Designing a minibinder against a Chloroflexota MFS transporter

The target was a protein annotated as an MFS transporter from a Chloroflexota bacterium, possibly just one domain of it.

Target sequence: MGNNLTEYSEKFKYTVRVRWSECDVQGVVYYGTYLDYIHVVMDEYFRDMGFLLMMEEERKILDLAAVKVSLEYKHSARIDDLVDLRFAITKIGNTSVTTTINFYRTSDQKLLTTGEVIYVNFDSESGEAKPVPQKIRQIVNEYEGTNF

Starting binder: SDDDLEADFDRAFEIAENNPELRAQIEAARRAVRSGEVIVSVHQLNVIVGGQRFVFVIMVERDDRGDGPPGLSVSVASISRKPELLERKLSADS

Backbone model:
């Protein structure tokens, strides 16, 4: 059992297989591919809580847009690797949600890439940030064992 | 107009360039890249000016020639509702 747990539990995991179309000519995963992975993982993370973030009615409640992304590539992922993506919300502000995502090579659990993404809850009609609803805080807190 | 877009880009670039959190992240990334702990770091900041969203992507990576002092390269790109105009400006500046 590995001891790579962060201060926040990394209990949620989503595994992807790196496809050749997701890599550059040297077989290394494109930066844009990691953004696609992050988007998929966020949707699946909320699905695991019972909130279908991608659906139109749910997006009226919570519509997260990334406003800051920081990724640090420590080791390369290559074509046909299996990669475990461990995603968690680490902070909920008034209108913001801070997340971490860590990419591990499945075969040896080597940490490939670390990341932090800050999202803002947007009202698409006004274009303004809006508060993260208490209902969302509650389901995240129950899921993560936190008090956001 | 094209002039408004260029003015909005210049304002957005100034906002991004002077963002204190981004500066701190880049400084920390430069240390991590110089030490070899990190191969490359990528930072994205969205700036809204004049109803336009400009996306700045900063990459911090080491120049791996090995013989001289390590170098850091920072790349900036943005997206607007007029991508061809914006790409022309970036090409002229790079």
């Amino acid at each position: 059992m590995g001891n790579n747990l962060t201060e926040y539990s990394e209990k949620f995991k989503y595994t992807v297989r790196v496809r050749w179309s997701e890599c550059d000519v040297q077989g290394v995963v494109y930066y844009g591919t990691y953004l696609d992975y992050i988007h998929v993982v966020m949707d699946e993370y909320f699905r695991d809580m019972g909130f279908l973030l991608m659906m139109e009615e749910e997006r009226k409640i919570l519509d997260l847009a990334a406003v800051k992304v920081s990724l640090e590539y420590k080791h390369s992922a290559r074509i046909d690797d299996l990669v475990d993506l461990r995603f968690a919300i680490t902070k909920i502000g008034n209108t913001s949600v801070t997340t971490t995502i860590n990419f591990y090579r499945t075969s040896d659990q080597k940490l490939l890439t670390t990341g932090e993404v800050i999202y803002v809850n947007f009202d698409s009609e006004s274009g303004e940030a809006k508060p993260v609803p208490q209902k969302i805080r509650q389901i995240v807190n129950e899921y993560e064992g936190t008090n956001f | 107009s094209d002039d408004d877009l260029e003015a909005d880009f210049d304002r957005a670039f100034e906002i991004a360039e002077n963002n204190p959190e981004l500066r701190a992240q880049i400084e920390a990334a430069r240390r991590a890249v110089r030490s070899g702990e990190v191969i490359v770091s990528v930072h994205q900041l969205n700036v809204i000016v004049g109803g336009q969203r400009f996306v700045f992507v900063i990459m911090v990576e080491r120049d791996d020639r090995g013989d001289g002092p390590p170098g850091l390269s920072v790349s900036v790109a943005s997206i607007s509702r007029k991508p061809e105009l914006l790409e022309r400006k970036l090409s002229a500046d790079s």

Every structure and outcome here was computed, and none was measured at the bench.

The first round combined E21Q and V40P. The binder's helical Glu21 had formed a salt bridge with target Lys68, while Val40, in its first strand, packed on target Tyr73 and hydrogen-bonded to it backbone to backbone. The pair ranked worse than the start, with no reliable placement. Glutamine lacks the charge and proline the backbone NH, so either could have been responsible.

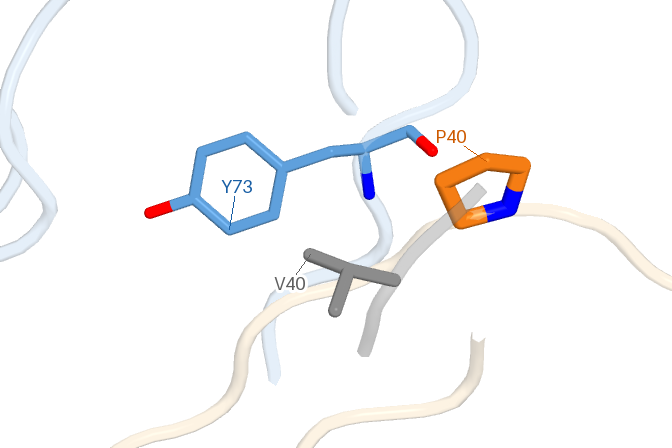
V40P overlaid on the earlier pose by target Tyr73, with the old side chain gray, the new one orange and the target blue. Each close-up shows one of several predicted models, with close polar atoms joined by dashes; only those that persist from model to model count as bonds in the text.

Next came H43D, at a strand histidine that hydrogen-bonded to target Ser70. It scored below the start and could not be positioned confidently. Aspartate may have been too short, or its charge unwelcome there.

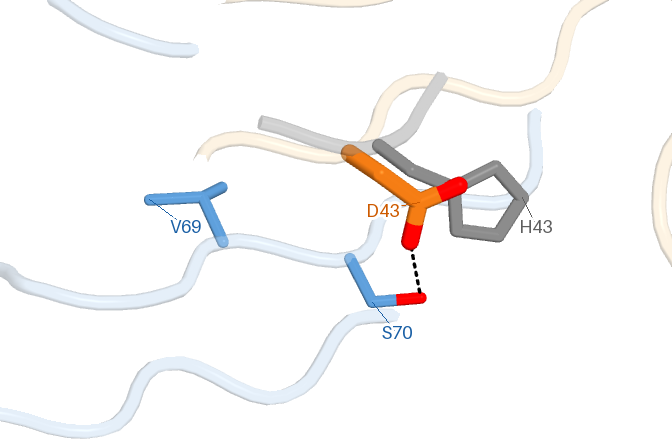
H43D beside target Val69 and Ser70.

N19D altered a loop asparagine that only grazed target Lys68. The modelled interface improved, making this the current lead. The binder shifted and Asp19 formed a salt bridge with Lys68, which probably outweighed binder Glu21 moving near the like-charged target Glu116.

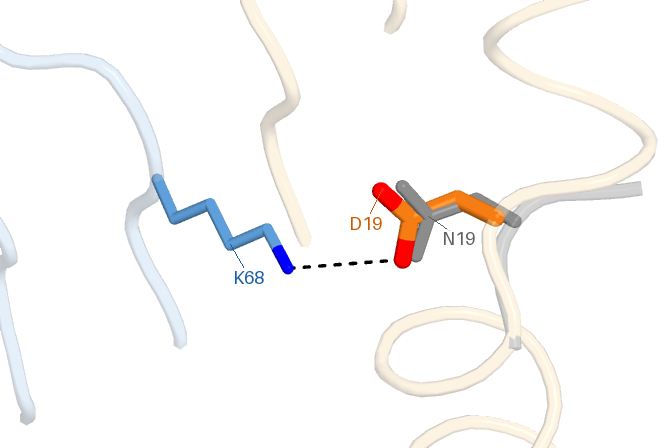
N19D beside target Lys68.

Round four brought I39F, Q44N, L85M and D93Q. In the binder's first strand, Ile39 had paired with target Tyr73 and touched Lys74 and His75, while Gln44 hydrogen-bonded to target Tyr31 and paired with Val69. Farther along, binder Leu85 touched target Phe122, and binder Asp93 met target Gly93 and Asn94. The set ranked far worse than the current lead. With no trustworthy pose, no substitution could be singled out.

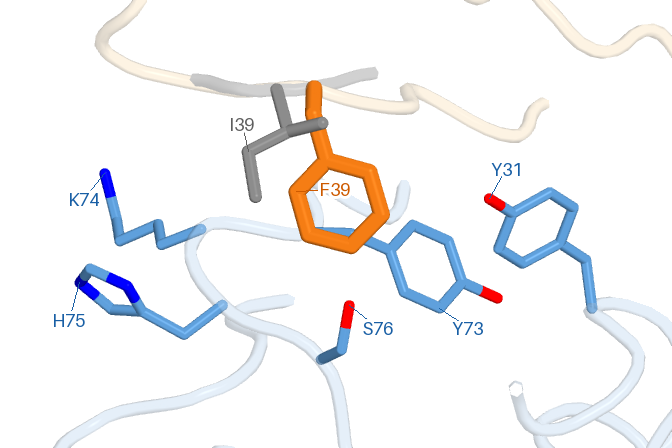
I39F among target Tyr31, Tyr73, Lys74, His75 and Ser76.

Round five combined E37Q, V40T, L85Y and L86G. Binder Glu37, in a loop, had a salt bridge to target Lys74, and Val40 lay on target Tyr73. The helical leucines touched the target's Phe122, Ser126 and Gly127. This was computed to be unfavorable. Thr40 kept valine's contacts, but Gln37 only brushed the lysine, both helix positions disengaged, and binder Gln25 lost its bond to target Ser70. These losses may have added up.

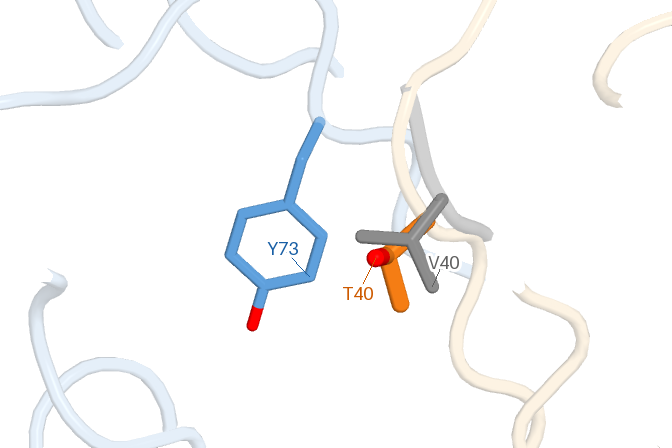
V40T beside target Tyr73.

E37R and V38T then changed the loop residues that met target Lys74 and Glu72, respectively. The variant scored far below the current lead and had no dependable pose. Arginine facing lysine may have been repulsive, though threonine's share was unknown.

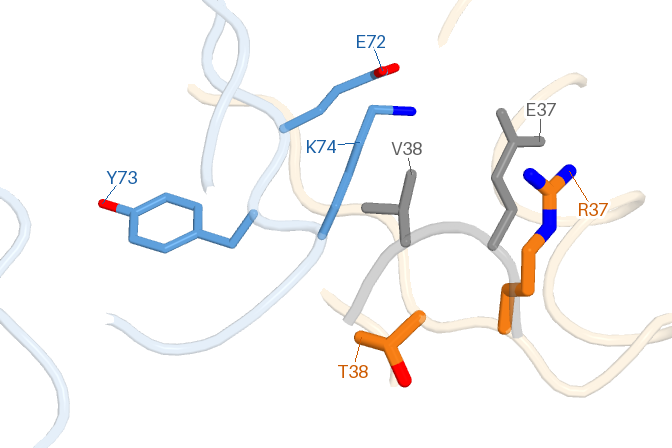
V38T and E37R overlaid on the earlier pose by target Glu72, Tyr73 and Lys74.

V38I alone enlarged the valine resting on target Glu72. The modelled interface deteriorated sharply. Ile38 still touched Glu72, but the binder moved, and its Glu37, Ser41 and Val42 lost contacts with target Lys74, Glu72 and Tyr31, respectively. The extra methyl group apparently did not suit this version of the interface.

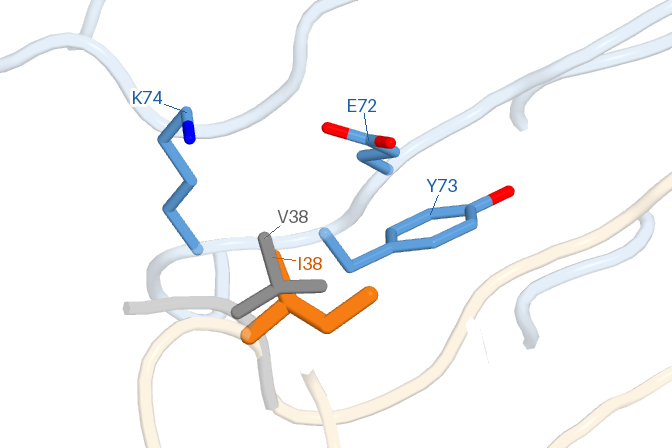
V38I beside target Glu72, Tyr73 and Lys74.

Round eight paired D19E, at the salt bridge to target Lys68, with E87K, at a helix position without lasting target contact. It ranked worse. Glu19 kept the bridge and Lys87 stayed unengaged, so the contacts did not explain the decline.

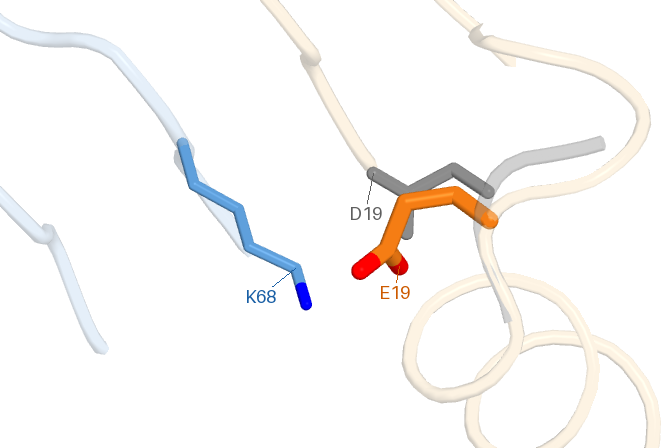
D19E beside target Lys68.

Q25L and Q44N replaced two binder glutamines, hydrogen-bonded to target Ser70 and Tyr31, respectively. The result was computed to be strongly unfavorable, and the placement was uncertain. Leucine cannot make that bond, and asparagine may fall short. Both variants carrying Q44N had fared badly, but neither isolated it.

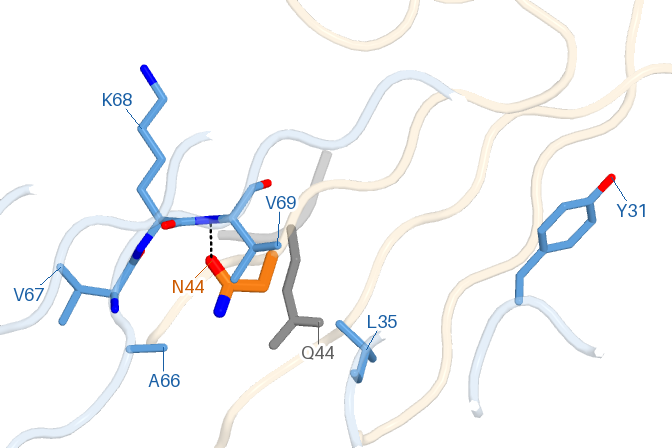
Q44N among target Tyr31, Leu35, Ala66, Val67, Lys68 and Val69.

D19L and E21I swapped both acids that bridged to target Lys68 for hydrophobic residues. This scored far below the current lead, without a credible pose. Leaving the lysine with neither charged partner was a plausible cause.

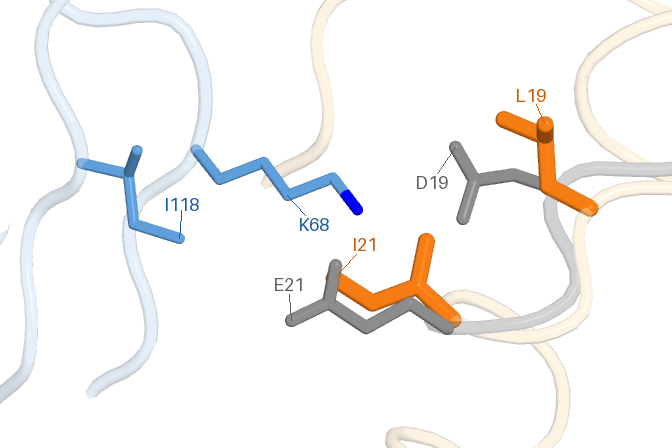
E21I and D19L overlaid on the earlier pose by target Lys68 and Ile118.

Round eleven tried H43N and Q44Y, at the strand residues bonded to target Ser70 and Tyr31. It ranked far worse. In a shifted pose, Asn43 still bonded to Ser70, while Tyr44 packed on target Ala66 and Val69 but lost the Tyr31 bond. The bulky ring may have displaced the strand, although its effect was not tested separately.

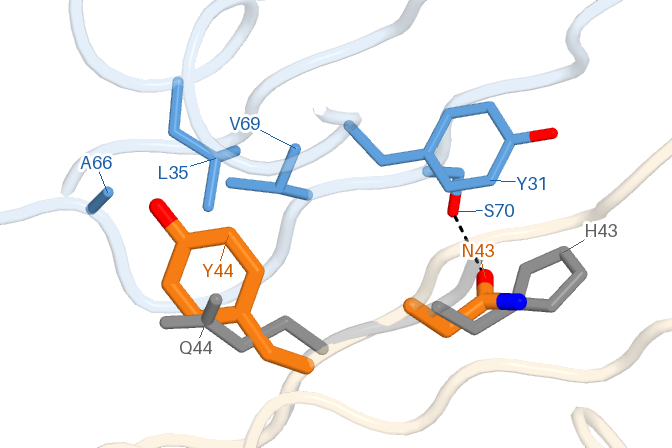
Q44Y and H43N among target Tyr31, Leu35, Ala66, Val69 and Ser70.

V42L and N46L lay in the same strand. Val42 had packed on target Tyr31 and Tyr73, and Asn46 had touched target Val67 and bonded to the Ala66 backbone. Together they were computed to be favorable and became the current lead. The binder shifted, with Leu42 reaching target Leu35 and Leu71, Leu46 resting on Val67, and both keeping their backbone pairing. Binder Val40 and Met59 also gained contact with Tyr31. Better hydrophobic packing probably outweighed the lost bonds to Ala66 and, from binder Gln25, to target Ser70.

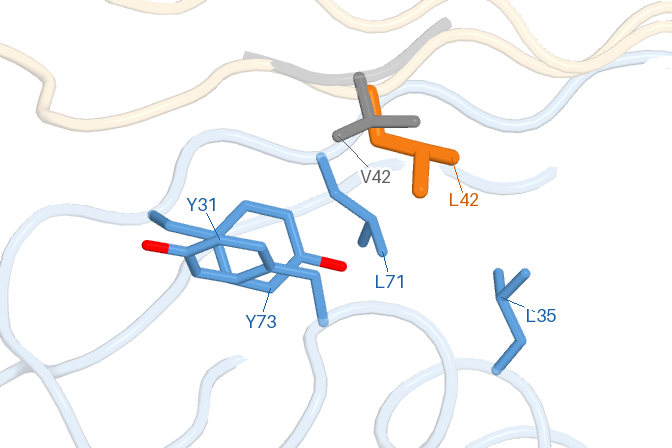
V42L among target Tyr31, Leu35, Leu71 and Tyr73.

V40A trimmed the valine now lying against target Tyr31 and Tyr73. It scored above the current lead and replaced it. Ala40 kept both contacts and its backbone bond, and binder Ile39 gained packing on Tyr73, though binder Glu37 lost its bridge to target Lys74. A smaller side chain perhaps let the strand settle closer.

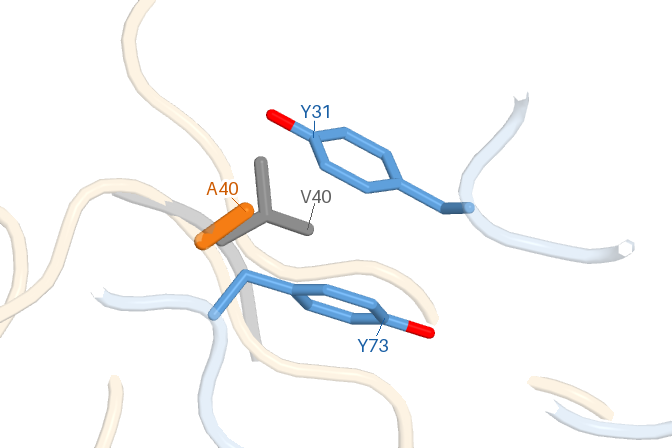
V40A beside target Tyr31 and Tyr73.

Round fourteen combined A32K, V38I, V55T and M59L. The binder's helical Ala32 and second-strand Val55 had no persistent target contact, while its Val38 touched target Glu72 and its Met59 touched target Tyr31. The modelled interface improved, and all four were carried forward. Lys32 formed a salt bridge with Glu72, Ile38 and Leu59 kept the earlier contacts, and Thr55 made none, while binder Asp19 lost its bridge to target Lys68. The new charge pair was a likely but unproven contributor. V38I, so costly earlier, was at least tolerated in this setting.

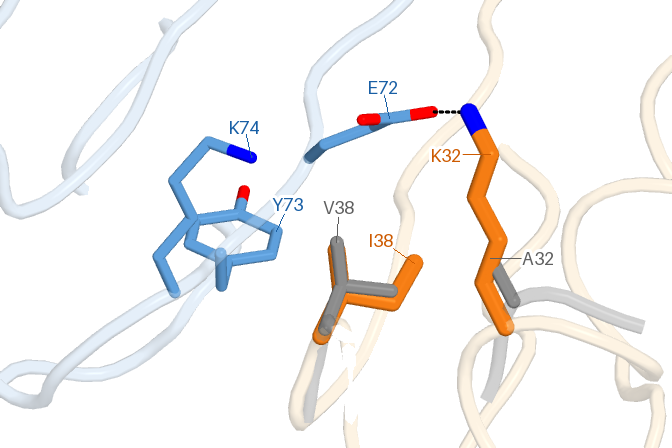
V38I and A32K beside target Glu72, Tyr73 and Lys74.

K32A, H43Y, L46A and G68D followed. Binder Lys32 had bridged to target Glu72, His43 skimmed target Val69 and Ser70, Leu46 packed on target Val67 and Phe122, and the binder's loop Gly68 had no regular partner. The variant ranked worse. Tyr43 packed on Ser70 and Asp68 stayed unengaged, but the salt bridge vanished and Ala46 no longer reached Phe122. Either loss could have mattered.

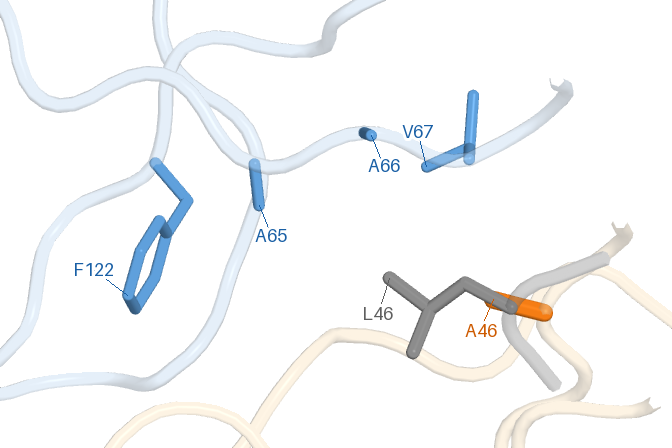
L46A among target Ala65, Ala66, Val67 and Phe122.

V57T changed a second-strand valine with no sustained target contact. It scored level with the current lead and was not kept. Thr57 also stayed unengaged, perhaps explaining the indifference, although binder His43 bonded to target Ser70 and binder Gln44 touched target Leu35.

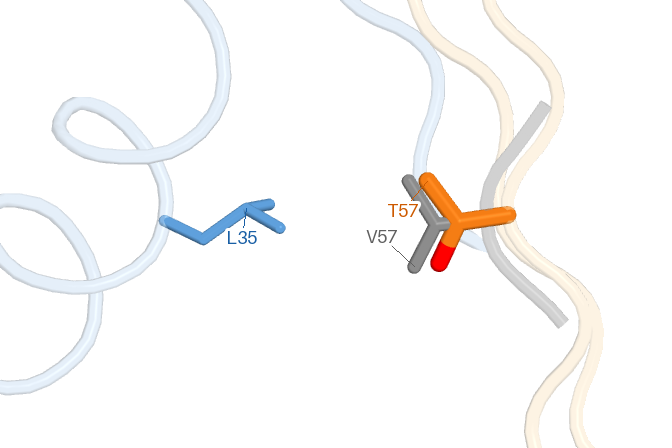
V57T near target Leu35.

The best design was therefore that of round fourteen, carrying N19D, A32K, V38I, V40A, V42L, N46L, V55T and M59L. It ranked far better than the start, with a confidently predicted interface.

Final binder: SDDDLEADFDRAFEIAENDPELRAQIEAARRKVRSGEIIASLHQLLVIVGGQRFTFVILVERDDRGDGPPGLSVSVASISRKPELLERKLSADS

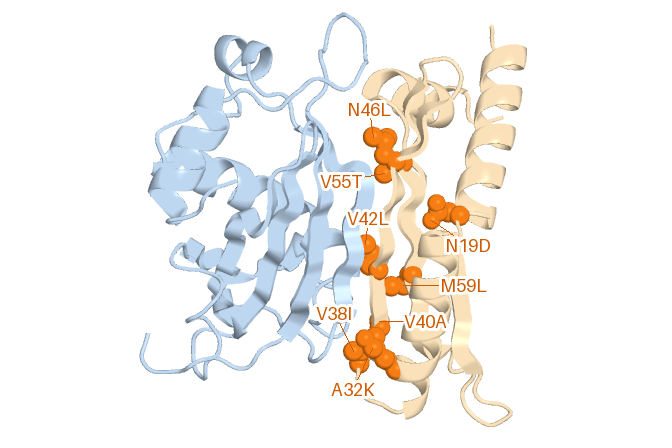
The final complex, with the target pale blue, the binder pale orange and the side chains changed from the start as orange spheres.

For this target, the predictions favored a binder strand spanning positions 39 to 46, paired through its backbone with target Tyr73, Leu71, Val69 and Val67. Along it, they preferred a small alanine at 40 against target Tyr31 and Tyr73, and leucines at 42 and 46, introduced together. Leu42 covered the target's Tyr31, Leu35, Leu71 and Tyr73, with binder Leu59 also on Tyr31. Leu46 met target Val67 and Phe122, where binder Ile48 and Arg53 added packing. Beside this hydrophobic surface, the predictions favored complementary charges: an acid at binder position 21 for target Lys68, initially helped by Asp19, and probably a lysine at 32 for target Glu72.

The predictions argued against aspartate at binder position 43 and against enlarging position 38 without other changes. On the weaker evidence of combined substitutions, they also disfavored proline in the pairing strand, replacing binder Gln44, arginine opposite target Lys74, and stripping away the acids around target Lys68.